User: A binder that meets exposed beta strands has to satisfy their backbone hydrogen bonds while fitting its side chains among greasy patches and charges. How does that work out for this B3/B4 tRNA-binding domain-containing protein from Pseudomonadota?

Target: MSWSDAYVLFGAKPNRTPCSAQALRKRVLKDGTLPTINPVVDLYNAVSLKYAIPVGGENHDAYVGRPFLTIADGTETFDTLMNGEAVDDPPLLGEVIWRDDIGVICRRWNWRQGTRTRLEAATARIWFILEALETMPDEALAEATDALVGGLNALMPGCRIVSQAIAIT

Starting 66-residue minibinder: MERERDRRSRIAEILRKLKQRMFLILVDENGDDESEDDLEEELKKAVEAIKTDNEILIERLKKVRQ

Predicted structure:
């Protein structure tokens, strides 16, 4: 099943709230280029576009506790920007979210990252997750992961990188 | 009520199908000599925690199905 199909199962409209990979594709088709943000974000967006896979990078030190996937009760805090202004935009009751101890990290599974955990110039430790559904071949997921690791090593010589596949039963 | 049960059951199915398809990557930009074991241990803990939390979420979705 595709991410669009998965979003329909959530009761979402994938054309209005596409996963991050589909949002990037739409933007490139419209504008003819990827936006330029910072080198690390530009790298993982390029990997996401090339392999058609959601990739998120987060400031690991900004988490309170650990990130985890859960169902929202609708009261959680989600720090985001609307028209350049900081706002709280809580998830809907029953929405699948990534969160930590104090609030939402990403709305609608992998649709939109909040501002609290975004990568900044002072970020020293970066948490990445690549998410694939059953329709993506294992080889393609491994290639996407290798491309991201290779790009990170090129951008930050001397950095240390550890990675592991996650089997969820 | 039937549509909500159906949606939650399908969310549980999607979560089960994702188990083989996540890669978690931790990067320490300042790479030092003694924290690599700590970084690997931290990754291992995060992976096990995600697995446990996902199993709990799936069971919660099943219980709501009544």
């Amino acid at each position: 099943m595709s991410w669009s199909d998965a979003y329909v199962l959530f009761g979402a409209k994938p054309n209005r709230t596409p996963c991050s990979a589909q949002a990037l594709r739409k933007r490139v088709l419209k504008d003819g280029t990827l936006p330029t943000i910072n080198p690390v974000v530009d790298l993982y967006n390029a990997v996401s576009l090339k392999y058609a896979i959601p990739v998120g990078g987060e400031n690991h030190d900004a988490y309170v506790g650990r990130p985890f996937l859960t169902i929202a009760d609708g009261t959680e805090t989600f720090d985001t920007l609307m028209n350049g202004e900081a706002v709280d935009d809580p998830p809907l009751l029953g929405e699948v979210i990534w969160r930590d101890d104090i609030g939402v990290i990403c709305r609608r599974w992998n649709w939109r990252q909040g501002t609290r955990t975004r990568l900044e110039a002072a970020t020293a430790r970066i948490w990445f997750i690549l998410e694939a559904l059953e329709t993506m071949p294992d080889e393609a997921l491994a290639e996407a992961t290798d491309a991201l690791v290779g790009g990170l090593n090129a951008l930050m010589p001397g950095c240390r990188i550890v990675s592991q596949a996650i089997a969820i039963t | 009520m039937e549509r909500e049960r159906d949606r939650r059951s399908r969310i549980a199915e999607i979560l089960r199908k994702l188990k083989q398809r996540m890669f978690l990557i931790l990067v320490d930009e300042n790479g030092d000599d003694e924290s690599e074991d700590d970084l690997e241990e931290e990754l291992k803990k995060a992976v096990e925690a995600i697995k446990t939390d996902n199993e709990i979420l799936i069971e919660r979705l099943k219980k709501v199905r009544q």

Model: Every structure and outcome here is predicted, and none is measured. In the starting model, the binder's first helix lies against target L9, F10 and W109. Its single strand pairs with target strands on both sides, around F128 and Q164, and its second helix runs from target R160 to I71.

User: The first round swaps in R7W and L15K on the binder. What happens?

Model: The pair is expected to hurt, so the starting design remains the incumbent, the best so far. Binder R7 originally rests on target L9 and F10, and binder L15 on target L69 and W109. The variant cannot be placed reliably. Lysine may suit that greasy patch poorly, but either swap could be responsible.

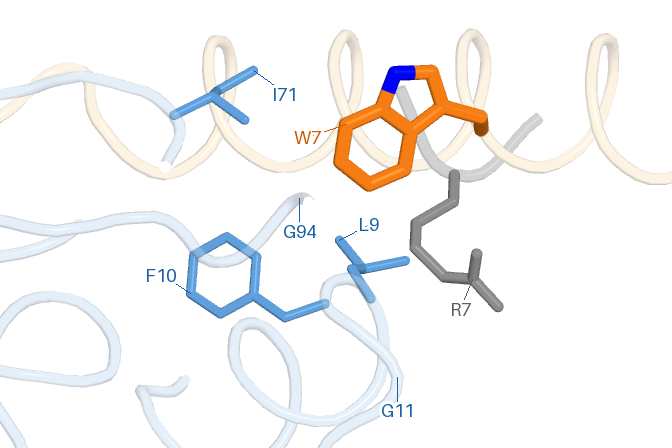
R7W overlaid on the earlier pose near target L9 and F10, with the old side chain gray, the new one orange and target residues blue. Only one of the repeated predictions is pictured each time, with dashes for its possible hydrogen bonds; the discussion ignores those that don't recur across predictions.

User: What about I25Y?

Model: It is far superior by the score and becomes the incumbent. I25 pairs with the backbone of target F128 and contacts L130, T145 and L148. Y25 instead pairs with target I126, lies against L152, C159, R160 and I161, and hydrogen-bonds to the L152 backbone.

The binder strand has slid by two residues: its F23 inherits the old I25 pocket, and its K19 takes over from R21 at target A132 and D138. The gain may owe as much to this new register as to the ring.

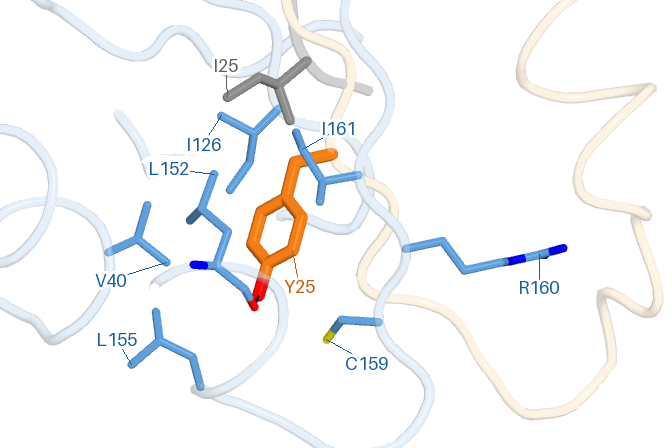
I25Y near target I126, L152 and I161, with the old binder overlaid on the new pose.

User: And R21T with M22E?

Model: They are expected to hurt badly. Binder R21 lies along target T145 and S163 through A165, whereas threonine keeps only the backbone bond to target L130. Binder M22 covers target W127; glutamate still touches that ring and adds a hydrogen bond. Partly burying a charge may cost more than the bond repays, though this round cannot separate the swaps.

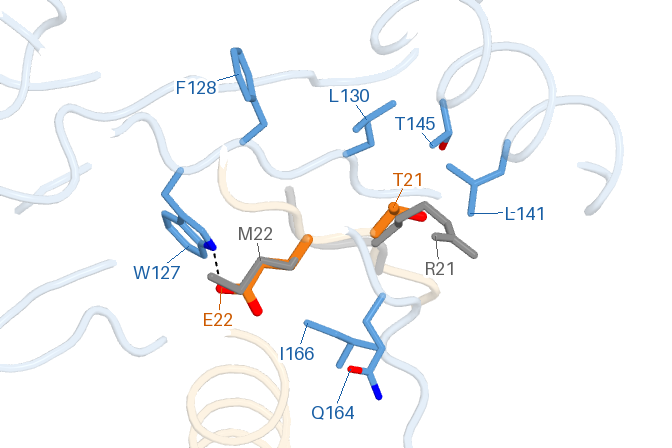
R21T and M22E among target W127, L130, T145 and Q164.

User: How do K19R and L57M fare?

Model: They are about level by the score and are not kept. Arginine preserves lysine's backbone pairing with target A132 and its salt bridge to D138. Methionine, like leucine, sits on target L69, T70 and I71, and also reaches V96. Both largely conserve the existing chemistry.

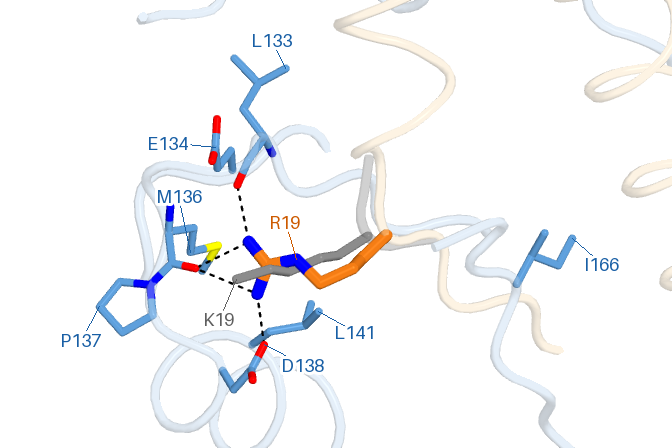
K19R beside target L133, M136 and D138.

User: What does N54W do?

Model: This variant is inferior by the score. In the second helix, asparagine touches target I168, and tryptophan extends to I166 too. However, binder Q20 loses its own contact with target I166, and binder R21 its hydrogen bond to target S163. The bulky ring may disturb the neighbouring strand.

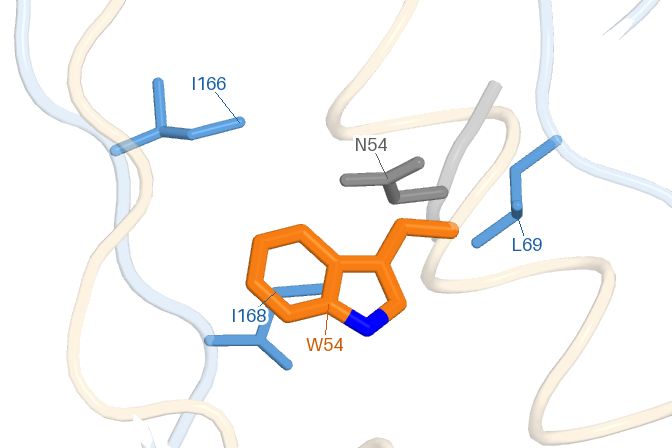
N54W with target L69, I166 and I168.

User: And K19E?

Model: That is expected to hurt greatly. Lysine pairs with target A132, hydrogen-bonds to the E134 and M136 backbone, and forms a salt bridge with D138. Glutamate loses all of this and only grazes target I166 and A167. A site made of backbone oxygens and an aspartate probably repels it.

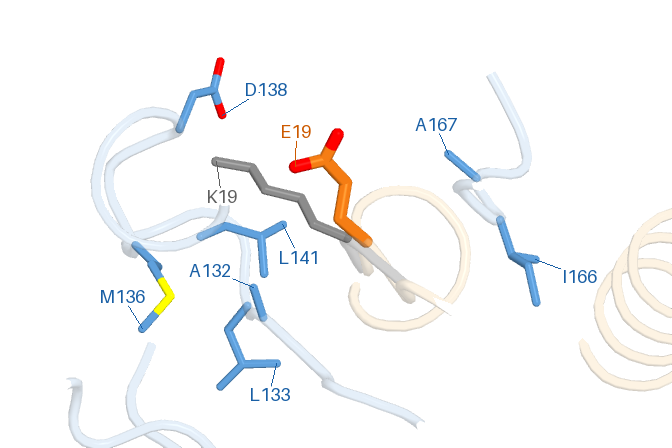
K19E near target A132, D138, I166 and A167.

User: What comes of L39A plus L43R?

Model: The result is far inferior by the score. These leucines of the second helix cover the target strand from R160 to Q164, both touching V162. The variant has no dependable pose. Shrinking one and charging the other plausibly removes a hydrophobic cover, but their shares are unknown.

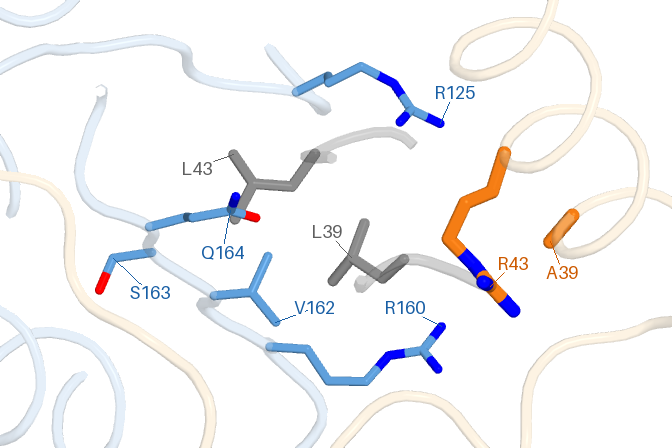
L39A and L43R overlaid on the earlier pose near target R160, V162 and Q164.

User: How about F23R and L24Y?

Model: Together they are expected to hurt severely. Binder F23 fills a pocket lined by target F128, L130, T145, L148 and V149, while binder L24 pairs with the backbone of target V162. No trustworthy placement emerges for the variant. Arginine in that nonpolar pocket is a reasonable suspect, though the tyrosine may contribute.

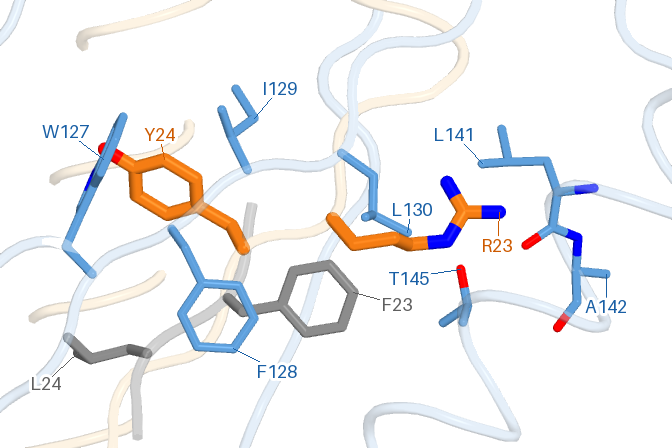
F23R and L24Y overlaid on the earlier pose near target W127, F128 and L130.

User: And L18F with S35H?

Model: By the score, they are far inferior. Binder L18, in the loop before the strand, nestles among target W3, W109, E131 and L133; phenylalanine retains only W109 and E131. Binder position 35 just brushes target R160 either way. That suggests a poor fit for the rigid ring, without isolating it.

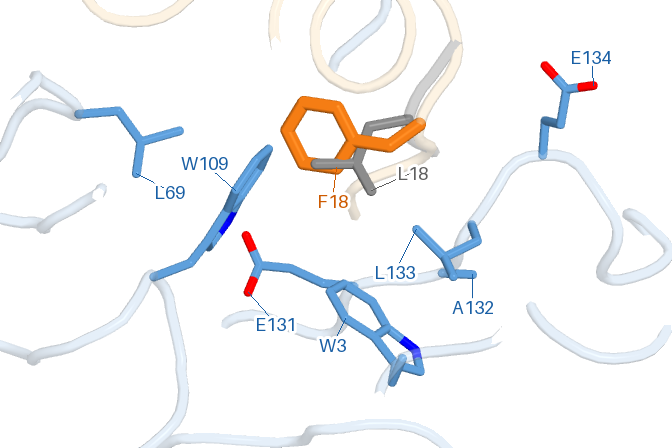
L18F among target W3, W109, E131 and L133.

User: What is the call on E34M?

Model: It is expected to hurt. This loop glutamate sits at the fringe of target R125 and R160. Methionine gains a backbone hydrogen bond to R160, but binder K19, Q20 and R21 lose contacts. A negative charge near those arginines may be useful even without close contact.

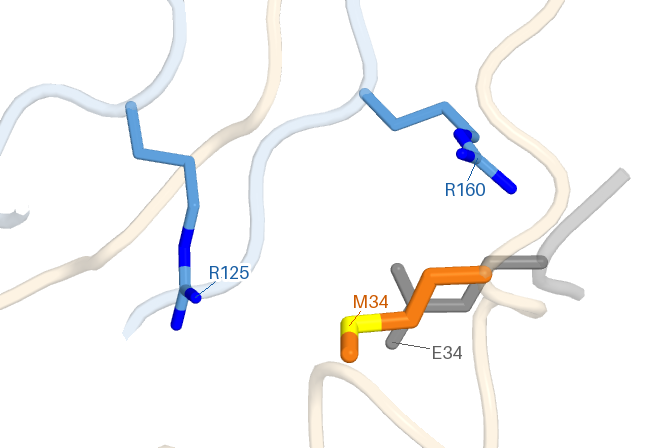
E34M beside target R125 and R160.

User: What happens with F23H?

Model: It comes out far inferior by the score. Histidine keeps the backbone pairing with target F128 and hydrogen-bonds to S163, but gives up phenylalanine's contacts with L130, L148, V149 and I161. A polar ring may be poorly compensated for leaving water to enter this pocket.

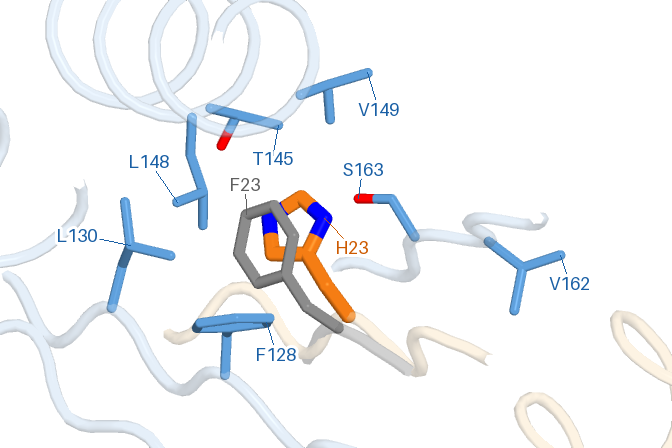
F23H with target F128, L130, L148 and S163.

User: And F23G?

Model: It is expected to make little difference, and the incumbent keeps F23. Glycine retains the backbone bond to target F128 and none of the side-chain packing, so the contacts do not explain the tie. It does suggest that histidine's problem is buried polarity more than lost packing.

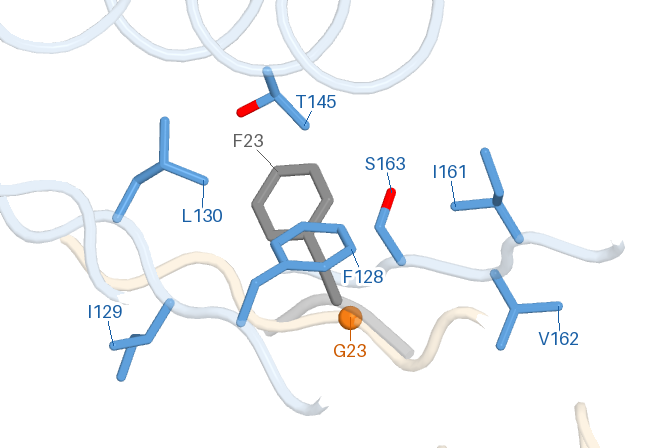
F23G with target F128, L130, T145 and S163.

User: How does E34K do?

Model: The swap is inferior by the score. Lysine gains a backbone hydrogen bond to target R160, but puts a positive charge close to R125, where glutamate offers a negative one. Together with E34M, this points to a preference for an acid here.

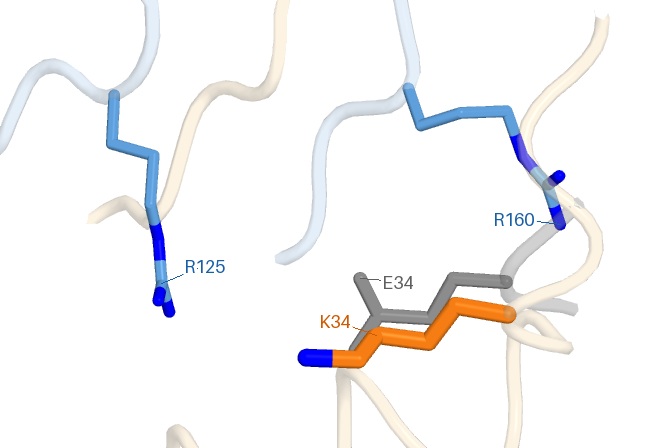
E34K beside target R125 and R160.

User: What about L24A and D28G?

Model: They are expected to hurt. Alanine keeps leucine's backbone bond to target V162 and touches W127, while glycine loses aspartate's faint contact with target A124. Farther off, binder L18 and K19 shed some packing. The local changes offer no clear cause.

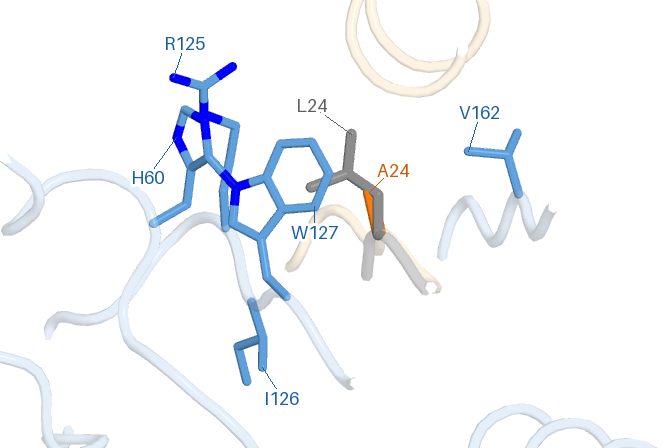
L24A near target H60, W127 and V162.

User: And L15I with R21T?

Model: This pair is superior by the score, and both swaps join Y25 in the incumbent. Binder L15 touches target W109, and isoleucine adds target L69. Threonine again drops arginine's side-chain contacts and keeps the backbone bond to target L130. Better helix packing or threonine's liking for strands could contribute. R21T is evidently tolerable here, which casts suspicion on its earlier partner, M22E.

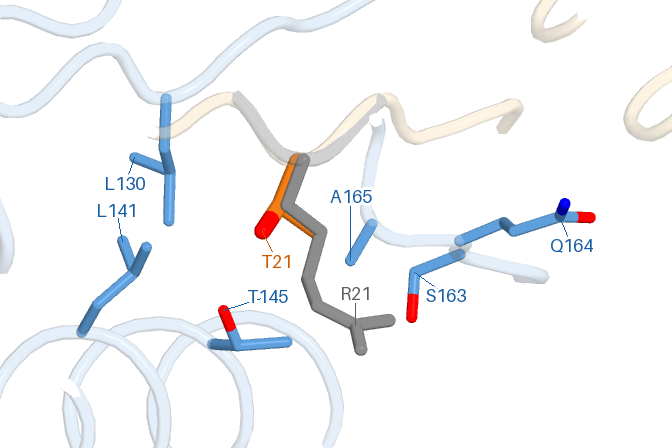
R21T near target L130, T145 and S163.

User: What do I14V and Y25D do?

Model: They are expected to help, and both are carried forward. Valine keeps isoleucine's contacts with target M1 and W109 but loses A6. Aspartate holds the backbone bond to target I126 and still touches C159 and I161, while losing tyrosine's other contacts, including those with L152. These losses do not explain the gain, and neither swap can take sole credit. The shifted register does persist without the ring.

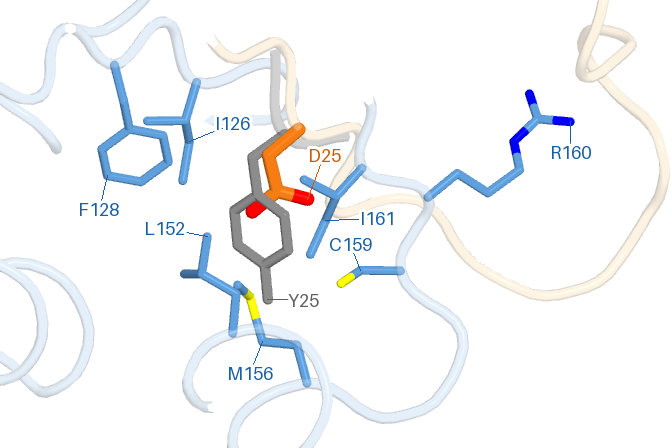
Y25D among target I126, L152, C159 and I161.

User: What about M22E alone?

Model: It is far inferior by the score. As before, glutamate keeps methionine's backbone pairing with target Q164 and contact with W127, adding a hydrogen bond to that tryptophan. Binder L26 and E34 also lose contacts. This time the swap is isolated, and the likely cost is stripping water from a carboxylate on a nonpolar surface.

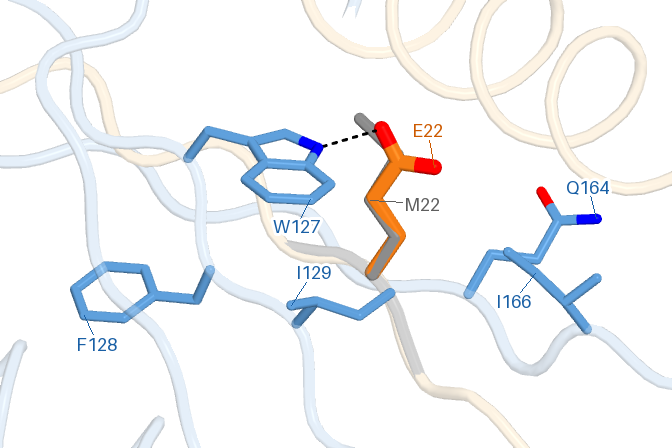
M22E with target W127, I129 and Q164.

User: And N54M?

Model: It is expected to hurt a great deal. Asparagine now only skims target L69 and I168, and methionine settles against both. Meanwhile binder I50 leaves target I166, and binder K19 loses its bond to the target E134 backbone. As with tryptophan, a larger hydrophobe here may gain local packing at the expense of the fit elsewhere.

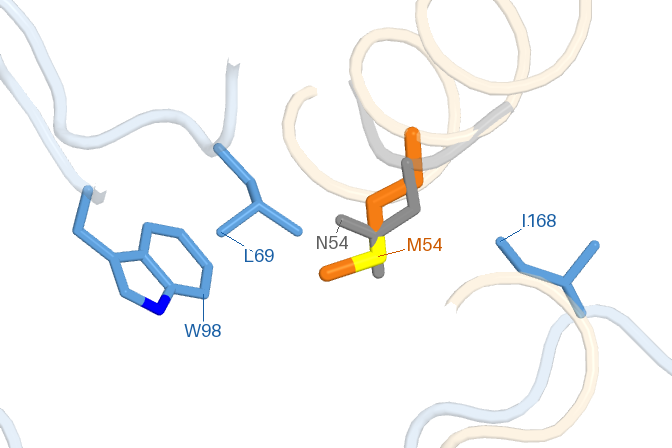
N54M near target L69, W98 and I168.

User: How does K19R fare alongside M22E?

Model: The combination is far inferior by the score, so the incumbent stands. Arginine keeps the salt bridge to target D138, trading a backbone bond at E134 for one at L133. Glutamate again replaces methionine against target W127. Since M22E alone does similar harm, it is the probable cause.

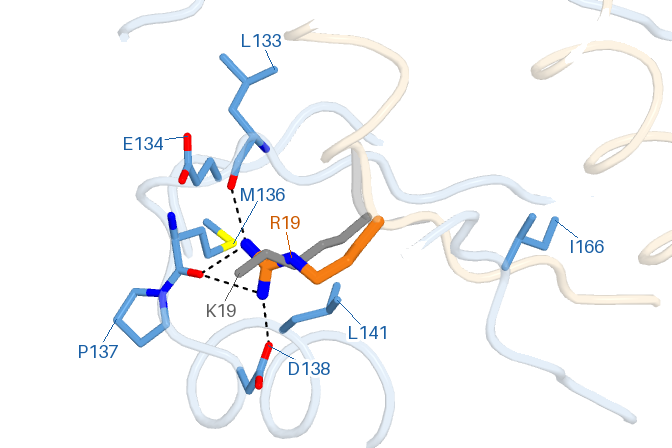
K19R with target L133, E134, M136 and D138.

User: Which design is best overall?

Model: The one carrying I14V, L15I, R21T and I25D, the last reached by way of tyrosine. It is far superior to the start by the score, and its interface is predicted with confidence.

Final sequence: MERERDRRSRIAEVIRKLKQTMFLDLVDENGDDESEDDLEEELKKAVEAIKTDNEILIERLKKVRQ

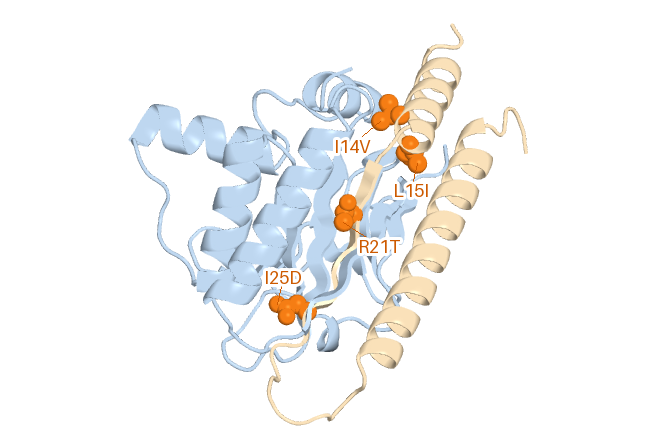
The whole final complex, with the target pale blue, the binder pale orange and side chains that differ from the start as orange spheres.

User: So what does this target want from a binder?

Model: The predictions favor a strand, binder residues 19 to 26, paired with target backbone on both sides in the shifted register. Along it, they favor lysine or arginine at 19 for target D138, and methionine at 22 against target W127. Binder F23 fills the pocket by target F128 and L148, although glycine is tolerated. Threonine serves at 21, and either tyrosine or aspartate at 25.

Around the strand, the favored designs keep aliphatic side chains at binder 14, 15 and 18 against target W109, leucines at 39 and 43 over target V162, and glutamate at 34 near target R125.

The predictions argue against glutamate at binder 19 or 22, histidine and probably arginine at 23, removing the acid at 34, and large hydrophobes at 54, even where such a swap adds a contact.